# Substitutions in an antibody Fv against a staphylococcal cyclophilin-like protein

The target is a cyclophilin-like domain-containing protein from Staphylococcus: MTHISLTIQDKTYDATLYDNPTTHQLSTLLPLTITMNELHGNEKYHTLDTTLPTNAEAVRTIKTGDFMLYGDNTLVLFYQDFSTPYTYTKLGKLNDTTDLENLLGHGNVTITISKAE

The starting Fv, numbered sequentially along each chain, is: VH: EVQLVESGGGLVQPGGSLRLSCATSGYTSDNYITHWVRQAPGKGLEWVASISTGNGATNYNQRFKGRFTISLDKSKRTAYLQMNSLRAEDTAVYYCASSRGTPLDYWGQGTLVTVSS VL: DIQMTQSPSSLSASVGDRVTITCRASQSLIDAYHVSLHWYQQKPGKAPKVLISYASFLESGVPSRFSGSGSGTDFTLTISSLQPEDFATYYCQHYNQDSVTFGQGTKVEIK

Modelled complex:
């Protein structure tokens, strides 16, 4: 498992990447500074210029801080708890989601993803 | 179980005011959206307003020209619809409903508002 | 604003008939990768309930004779073999970040 950091403005969240082919390839792209788009008050997403390996599954229940891949190129950071019929490849999760929704806000947000340490 | 219970409906004269309440129970977190949806006798569903329990954001159907105000008391898990300058065409059953994704998953049984002189 | 038009506004059908109801949006309902078009059933004197979410996903406890399809602007709700308890009014619904829009409804009556 790889520990990563998500930095939003001046706050850094610690996150854990699961150990799978998708996260191994994603790790080769770090650090990433990306603008994530707002979707439905539930999540931020960003479509990569490249594709990643996929193992999409029906996750059913989303938890705040879940980090996933939709399709083969769309990174998704969730900031609400809800049920979904969509399938995702699991990437990881934020270890502490305190103030996450307030910090992300309603609009697009710039996030830097980097290896921790 | 998630349950929504509306109250505060009744008979009111044109130009009058009324405040509806929607008490919510059964959610394990405060990350949901409460909606008001009305239905005039023999007519279809019409969305009125929404409020996010998570960040307090409100949205309104423009047809009500600012006459209606949605608000939230988080400590009571109760949303309110303040209706002012009521007209005969506001006569309807008023439902509260809630969502965590984009479908309105849970509905109350509705409260009747009759605007008549 | 997105307009939602259902067809037909009403229909009469017999038990066992295949029933198709359409919902047309004035613009595409795809937002990123979501299709936020949902179908509701409402029986007289009762609150609506969601049958199908995200165009095609059957909600828990809903009979398999109900199905949804479509994308973009054109969506359908199908009842493959109409049952007595299916006589109701059906609504499509779209949720934009800022607003909720319902179709005008389709009343399904027994012939």
């Amino acid at each position: 498992m790889t520990h990563i950091s998500l930095t939003i403005q001046d706050k850094t969240y610690d996150a854990t990447l699961y150990d799978n082919p998708t996260t191994h390839q994603l790790s080769t792209l770090l650090p990433l500074t990306i603008t994530m788009n707002e979707l439905h008050g539930n999540e931020k997403y960003h479509t990569l210029d490249t594709t990643l390996p996929t193992n999409a599954e029906a996750v059913r229940t989303i938890k705040t801080g879940d980090f996933m891949l939709y399709g083969d190129n769309t990174l998704v950071l969730f900031y609400q708890d809800f049920s979904t019929p969509y399938t995702y490849t699991k990437l990881g999760k934020l270890n502490d989601t305190t103030d996450l929704e307030n910090l992300l806000g309603h609009g697009n947000v710039t996030i830097t993803i980097s290896k921790a340490e | 179980e998630v349950q929504l219970v509306e109250s505060g409906g009744g008979l009111v004269q044109p130009g009058g005011s009324l405040r509806l309440s929607c008490a919510t129970s059964g959610y394990t977190s405060d990350n949901y959206i409460t909606h008001w949806v009305r239905q005039a006798p023999g007519k279809g569903l019409e969305w009125v307003a929404s409020i996010s329990t998570g960040n307090g954001a409100t949205n309104y159907n423009q047809r009500f020209k600012g006459r209606f105000t949605i608000s939230l008391d988080k400590s009571k898990r109760t949303a309110y619809l303040q209706m002012n300058s009521l007209r005969a065409e506001d006569t309807a059953v008023y439902y509260c409903a809630s969502s965590r994704g984009t479908p309105l998953d849970y509905w109350g049984q509705g409260t009747l508002v009759t605007v008549s002189s | 604003d997105i307009q939602m038009t259902q067809s037909p506004s009403s229909l009469s059908a017999s038990v066992g008939d295949r029933v198709t109801i359409t919902c047309r949006a004035s613009q595409s309902l795809i937002d990123a990768y979501h299709v936020s078009l949902h179908w509701y059933q409402q029986k007289p004197g009762k609150a609506p309930k969601v049958l199908i979410s995200y165009a095609s996903f059957l909600e828990s406890g809903v009979p398999s004779r109900f199905s949804g399809s479509g994308s973009g602007t054109d969506f359908t709700l199908t009842i493959s073999s109409l049952q007595p308890e299916d006589f109701a009014t059906y609504y499509c619904q779209h949720y934009n970040q800022d607003s909720v829009t319902f179709g005008q409804g389709t009343k399904v009556e027994i012939k």

All structures and binding outcomes here are computed rather than measured, so they may be mistaken.

## VL D31E

What does lengthening VL Asp31 in CDR-L1 to glutamate do? Predicted binding stays about the same, and the starting Fv remains the working design.

Asp31 rests against target Leu39, whereas glutamate contacts target His40 and hydrogen-bonds to it. Meanwhile, VL Tyr33 loses its hydrogen bond to target Tyr88, so the gain and the loss may cancel.

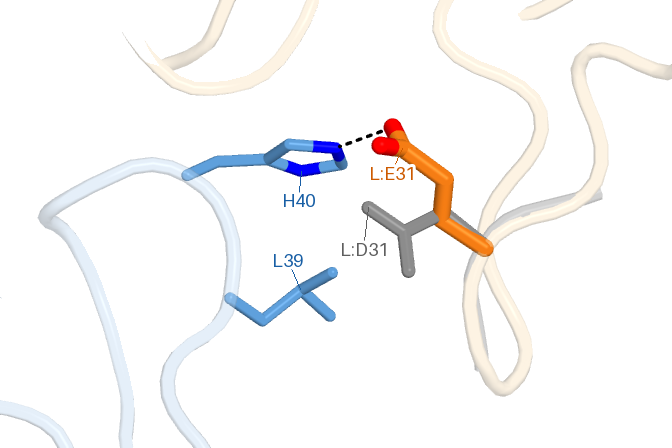
VL D31E beside target Leu39 and His40, with the old side chain in gray, the new one in orange and target residues in blue. Each close-up shows one of several predicted models, with close polar atoms joined by dashes; the description keeps to bonds found in a majority of the models.

## VH G101S with VL Y33I/S36M

How does the Fv fare with serine at VH 101 in CDR-H3, plus isoleucine at VL 33 and methionine at VL 36 in CDR-L1? This mutant is predicted to bind far worse and is dropped.

In the working design, VL Tyr33 nestles among target Leu39, Tyr70, Thr74, Val76 and Tyr88, hydrogen-bonding to Glu43 and Tyr88. VL Ser36 hydrogen-bonds to target His40, and VH Gly101 grazes target Asn42 and Phe82. Isoleucine and methionine lack the hydroxyls of the residues they replace, which may matter. However, the mutant cannot be placed reliably on the target, and no single substitution can take the blame.

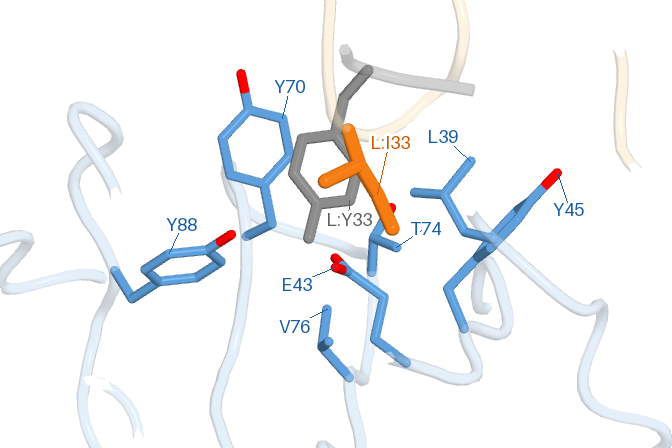
VL Y33I among target Leu39, Glu43, Tyr45, Tyr70, Thr74, Val76 and Tyr88.

## VH G101P

What if VH Gly101 alone changes, to proline? The substitution is expected to hurt badly, so glycine stays.

Glycine lies just within reach of target Asn42 and Phe82 and allows unusual backbone angles. Proline restricts the backbone and removes its amide hydrogen, which could distort CDR-H3, though there is no dependable model of the complex to confirm this.

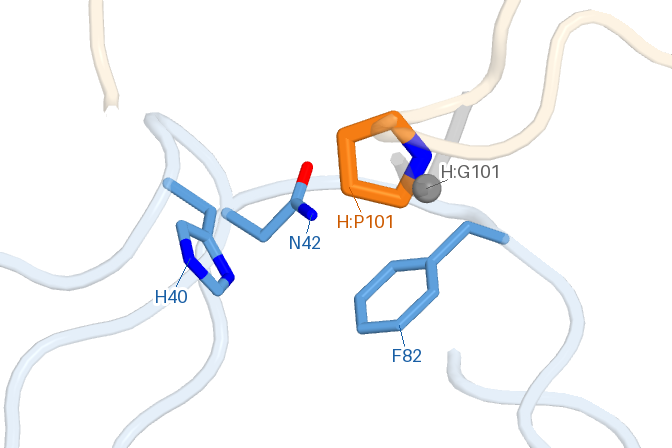
VH G101P overlaid on the working design's pose, near target His40, Asn42 and Phe82.

## VH G101I

And isoleucine at the same position? It too comes out far behind in the prediction and is discarded.

The mutant's binding geometry is uncertain. A plausible reading is that the space beside target Asn42 and Phe82, which glycine only brushes, cannot take such a large hydrophobic side chain in this version of the loop.

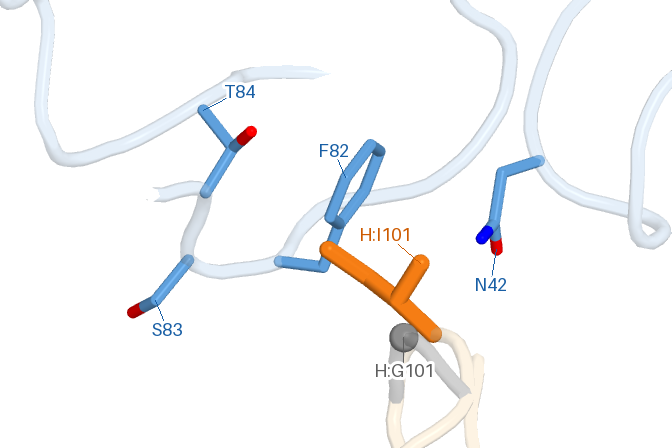
VH G101I overlaid on the working design's pose, near target Asn42, Phe82, Ser83 and Thr84.

## VL Y54D

What happens when VL Tyr54 in CDR-L2 becomes aspartate? The change is computed to be strongly unfavorable, and tyrosine is retained.

Tyr54 lies against target Pro85 and Tyr86, whose rings are natural partners for an aromatic face. The new contacts cannot be assigned, but a short, charged aspartate would probably cover this patch poorly and be costly to pull out of water.

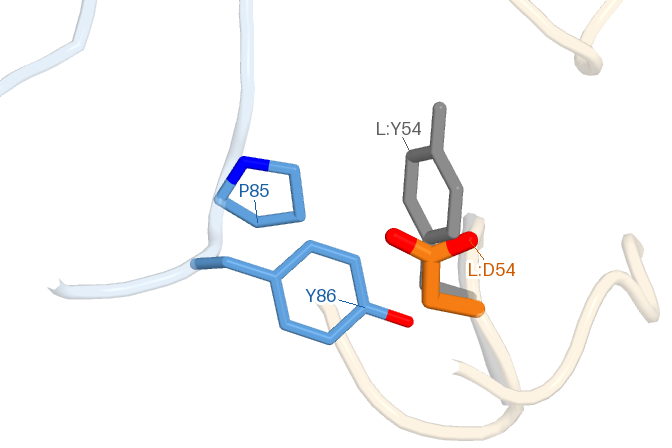
VL Y54D superimposed on the working design's pose, beside target Pro85 and Tyr86.

## VL Y54R

How does arginine do at VL 54? It also scores far below the working design and is set aside.

Arginine is long and has a flat tip, yet no trustworthy arrangement emerges to replace tyrosine's contacts with target Pro85 and Tyr86. Since both charges fare badly, the patch seems to prefer a neutral ring.

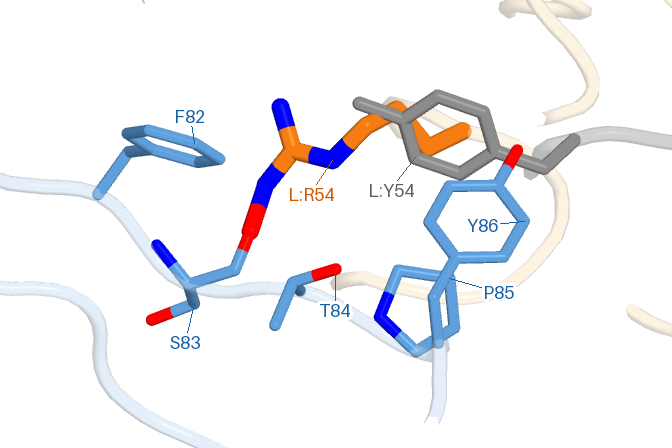
VL Y54R alongside the target stretch from Phe82 to Tyr86.

## VH N55D

What comes of turning VH Asn55 in CDR-H2 into aspartate? The mutant is predicted to bind worse and is not kept.

Asn55 hydrogen-bonds to target His106. Aspartate has nearly the same shape, but it cannot donate a side-chain hydrogen bond and brings a negative charge near target Glu101. Either could contribute, although the mutant's placement is too uncertain to tell.

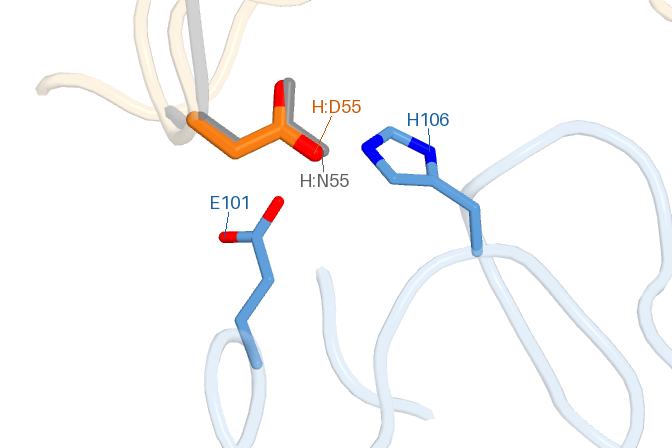
VH N55D laid over the working design's pose, with target Glu101 and His106.

## VL Y33V

What is the effect of valine in place of VL Tyr33? This single substitution is expected to hurt greatly, so Tyr33 remains.

No reliable complex is obtained. Valine is presumably too short to fill the pocket lined by target Leu39, Tyr70, Thr74 and Val76, and it has no hydroxyl to offer target Glu43 and Tyr88. Losing this tyrosine may therefore be enough to explain the earlier mutant containing Y33I.

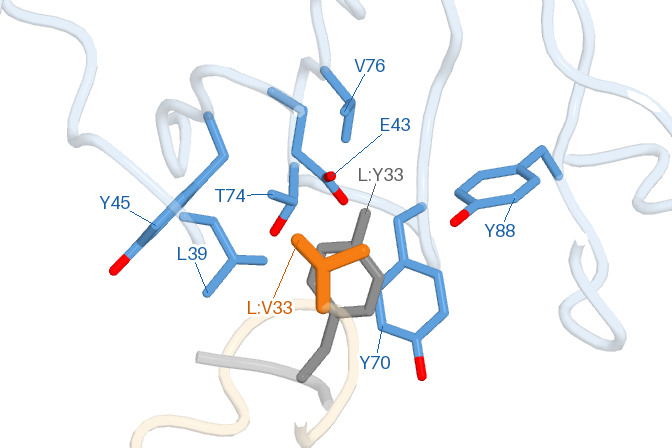
VL Y33V surrounded by target Leu39, Glu43, Tyr45, Tyr70, Thr74, Val76 and Tyr88.

## VH N55Q

How does glutamine compare with asparagine at VH 55? The two come out roughly level in the prediction, and Asn55 stays.

Glutamine keeps the hydrogen bond to target His106 and also reaches target Glu101 and Asn102. Elsewhere, VH Ser29 and Asn31 gain hydrogen bonds to target Asp81 and Thr64, respectively. These additions bring no clear benefit, but the contrast with aspartate suggests that a neutral amide suits the site.

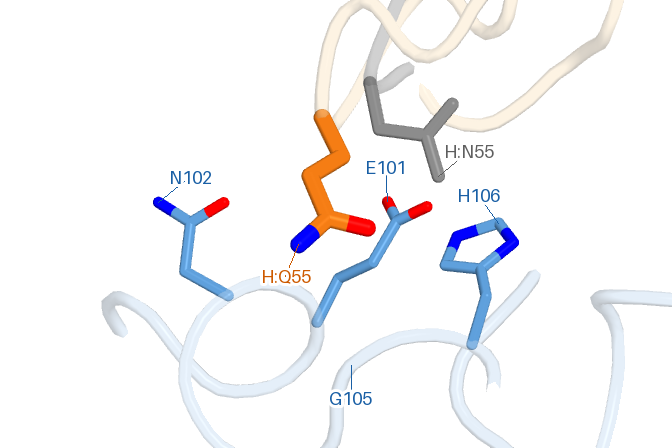
VH N55Q near target Glu101, Asn102, Gly105 and His106.

## VL H34K

What does lysine do in place of VL His34 in CDR-L1? The mutant is predicted to bind far better and becomes the working design.

His34 contacts target Leu39, His40 and Tyr86, with a hydrogen bond to His40. Lysine gives up that bond and the Leu39 contact, but stays against His40 and Tyr86 and forms a salt bridge with target Glu43. Pairing with this acid likely outweighs the losses, which include the contact between VL Tyr33 and target Leu39.

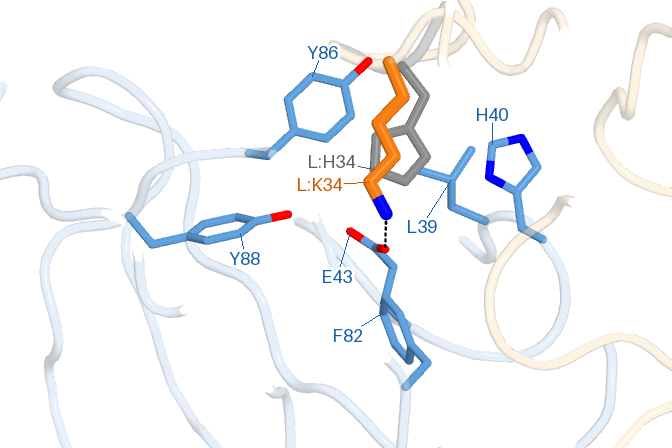
VL H34K with target Leu39, His40, Glu43, Phe82, Tyr86 and Tyr88.

## VH S52R/G101T/P103D

What follows from combining arginine at VH 52 in CDR-H2 with threonine at 101 and aspartate at 103 in CDR-H3? The mutant comes out ahead in the prediction, and all three substitutions join VL H34K in the working design.

With VL Lys34 present, VH Gly101 makes backbone hydrogen bonds to target Asn42 and Gln80. Threonine trades these for contact with target Phe82. Arg52 skims target His40 and Gly41, where serine had no lasting contact, and neither residue at VH 103 steadily engages the target.

Elsewhere, VH Asn31 swaps a hydrogen bond to the target's Tyr79 backbone for one to Gln80, and VL Lys34 picks up target Leu39. VH Ala57 and Arg100 lose contact with target His106 and Gln80, respectively.

Threonine is smaller and more polar than isoleucine, which may let it fit. Its surroundings have changed too, however, and the gain cannot be credited to any one substitution.

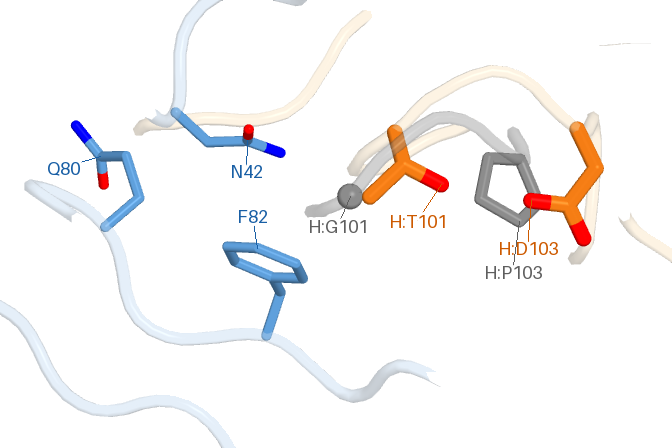
VH G101T/P103D with target Asn42, Gln80 and Phe82.

## VL A32G

What if VL Ala32 in CDR-L1 is trimmed to glycine? The substitution is computed to be favorable and is carried forward.

Alanine sits against target Leu39 and Tyr45, while glycine hardly meets them. The neighboring VL Tyr33 now gains contact with Tyr45. Removing the methyl group may give the tyrosine room, or the backbone freedom, to settle into its pocket.

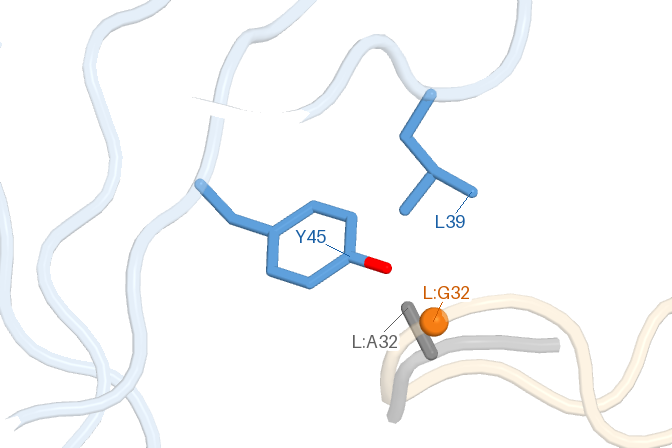
VL A32G next to target Leu39 and Tyr45.

## VL Y33E/V35T/S36A

How does CDR-L1 respond to glutamate at 33, threonine at 35 and alanine at 36? The mutant scores far below the working design and goes no further.

Glu33 retains only a faint touch on target Tyr70 from tyrosine's extensive network. Thr35 merely grazes target Tyr86, without the backbone hydrogen bond that Val35 makes. Ala36 contacts target His40 but loses serine's hydrogen bond, and VL Asp31 also loses the bond it makes to His40 in the working design.

The Fv shifts on the target. VH Arg52 forms a salt bridge with target Glu101, while VL Lys34 meets target Tyr70 and hydrogen-bonds to Tyr88. These gains apparently cannot compensate. Given Y33V, losing the tyrosine is a likely contributor, though its share is not isolated here.

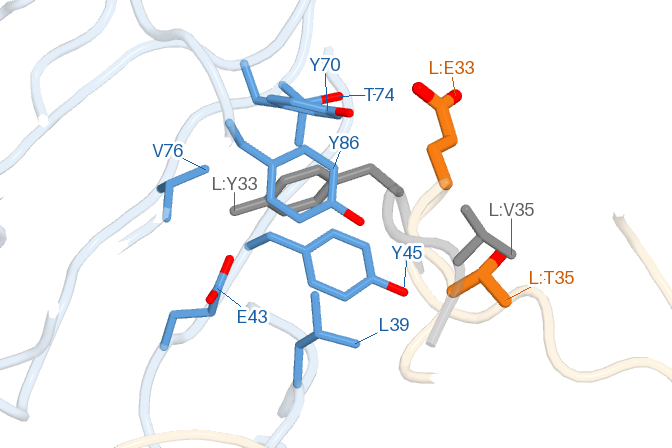
VL Y33E/V35T among target Leu39, Glu43, Tyr45, Tyr70, Thr74, Val76 and Tyr86.

## VL G32V

What about valine at VL 32? It is expected to hurt, so glycine is kept.

Valine makes fuller contact with target Leu39 and Tyr45 than glycine does. But VL Tyr33 loses target Tyr45 and Val76, and VL Ser36 loses its hydrogen bond to target His40. New contacts link VH Asn31 to target Gln80, VH Thr101 to target Asn42, and VL Tyr33 to target Tyr86, seemingly without making up the difference. Both alanine and valine trail glycine, suggesting that a side chain here competes with Tyr33 for space.

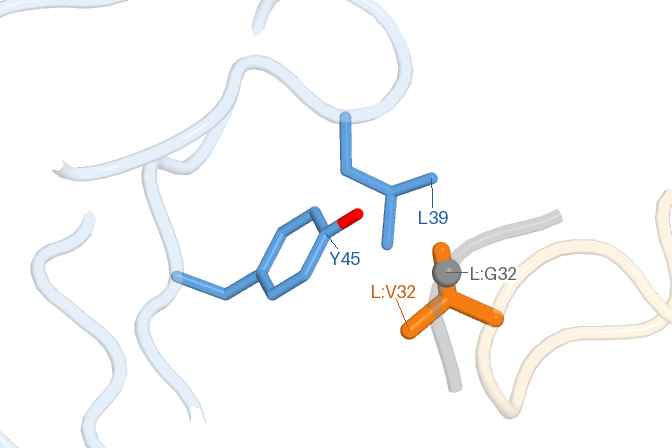
VL G32V next to target Leu39 and Tyr45.

## VH S52R/G101T/P103D with VL A32G/H34K

The best design overall carries these five substitutions. It is predicted to bind far better than the starting Fv, and its interface is modelled with confidence.

Its sequence is: VH: EVQLVESGGGLVQPGGSLRLSCATSGYTSDNYITHWVRQAPGKGLEWVASIRTGNGATNYNQRFKGRFTISLDKSKRTAYLQMNSLRAEDTAVYYCASSRTTDLDYWGQGTLVTVSS VL: DIQMTQSPSSLSASVGDRVTITCRASQSLIDGYKVSLHWYQQKPGKAPKVLISYASFLESGVPSRFSGSGSGTDFTLTISSLQPEDFATYYCQHYNQDSVTFGQGTKVEIK

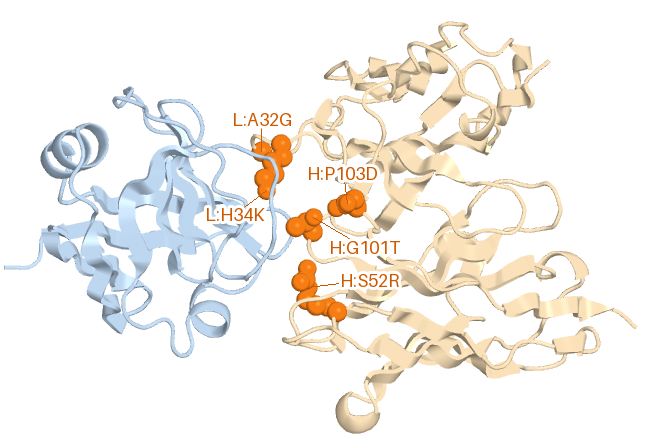
The whole final complex, with the target in pale blue, the Fv in pale orange and side chains that differ from the start as orange spheres.

## What this target wants from a binder

The predictions favor an interface centered on CDR-L1. Tyrosine at VL 33 fills the pocket around target Tyr45, Tyr70 and Val76 while hydrogen-bonding to Glu43 and Tyr88. Lysine at VL 34 pairs with target Glu43, and glycine at VL 32 appears to leave the tyrosine room. VL Asp31 and Ser36 offer hydrogen bonds to target His40, and the VL Val35 backbone bonds to target Tyr86.

Around this core, the predictions favor an aromatic ring at VL 54 over target Pro85 and Tyr86. In CDR-H3, VH Arg100 bonds to the target's Asp81 backbone and VH Thr101 meets target Phe82, although threonine is supported only alongside VH Arg52 and Asp103. A neutral amide is preferred to aspartate at VH 55, even though that position is not a main contact in the final complex.

The changes to avoid are replacing VL Tyr33, putting a charge at VL 54, adding bulk at VL 32, and placing proline or isoleucine at VH 101. Extra contacts alone do not ensure better predicted binding, especially when they come at the expense of VL Tyr33.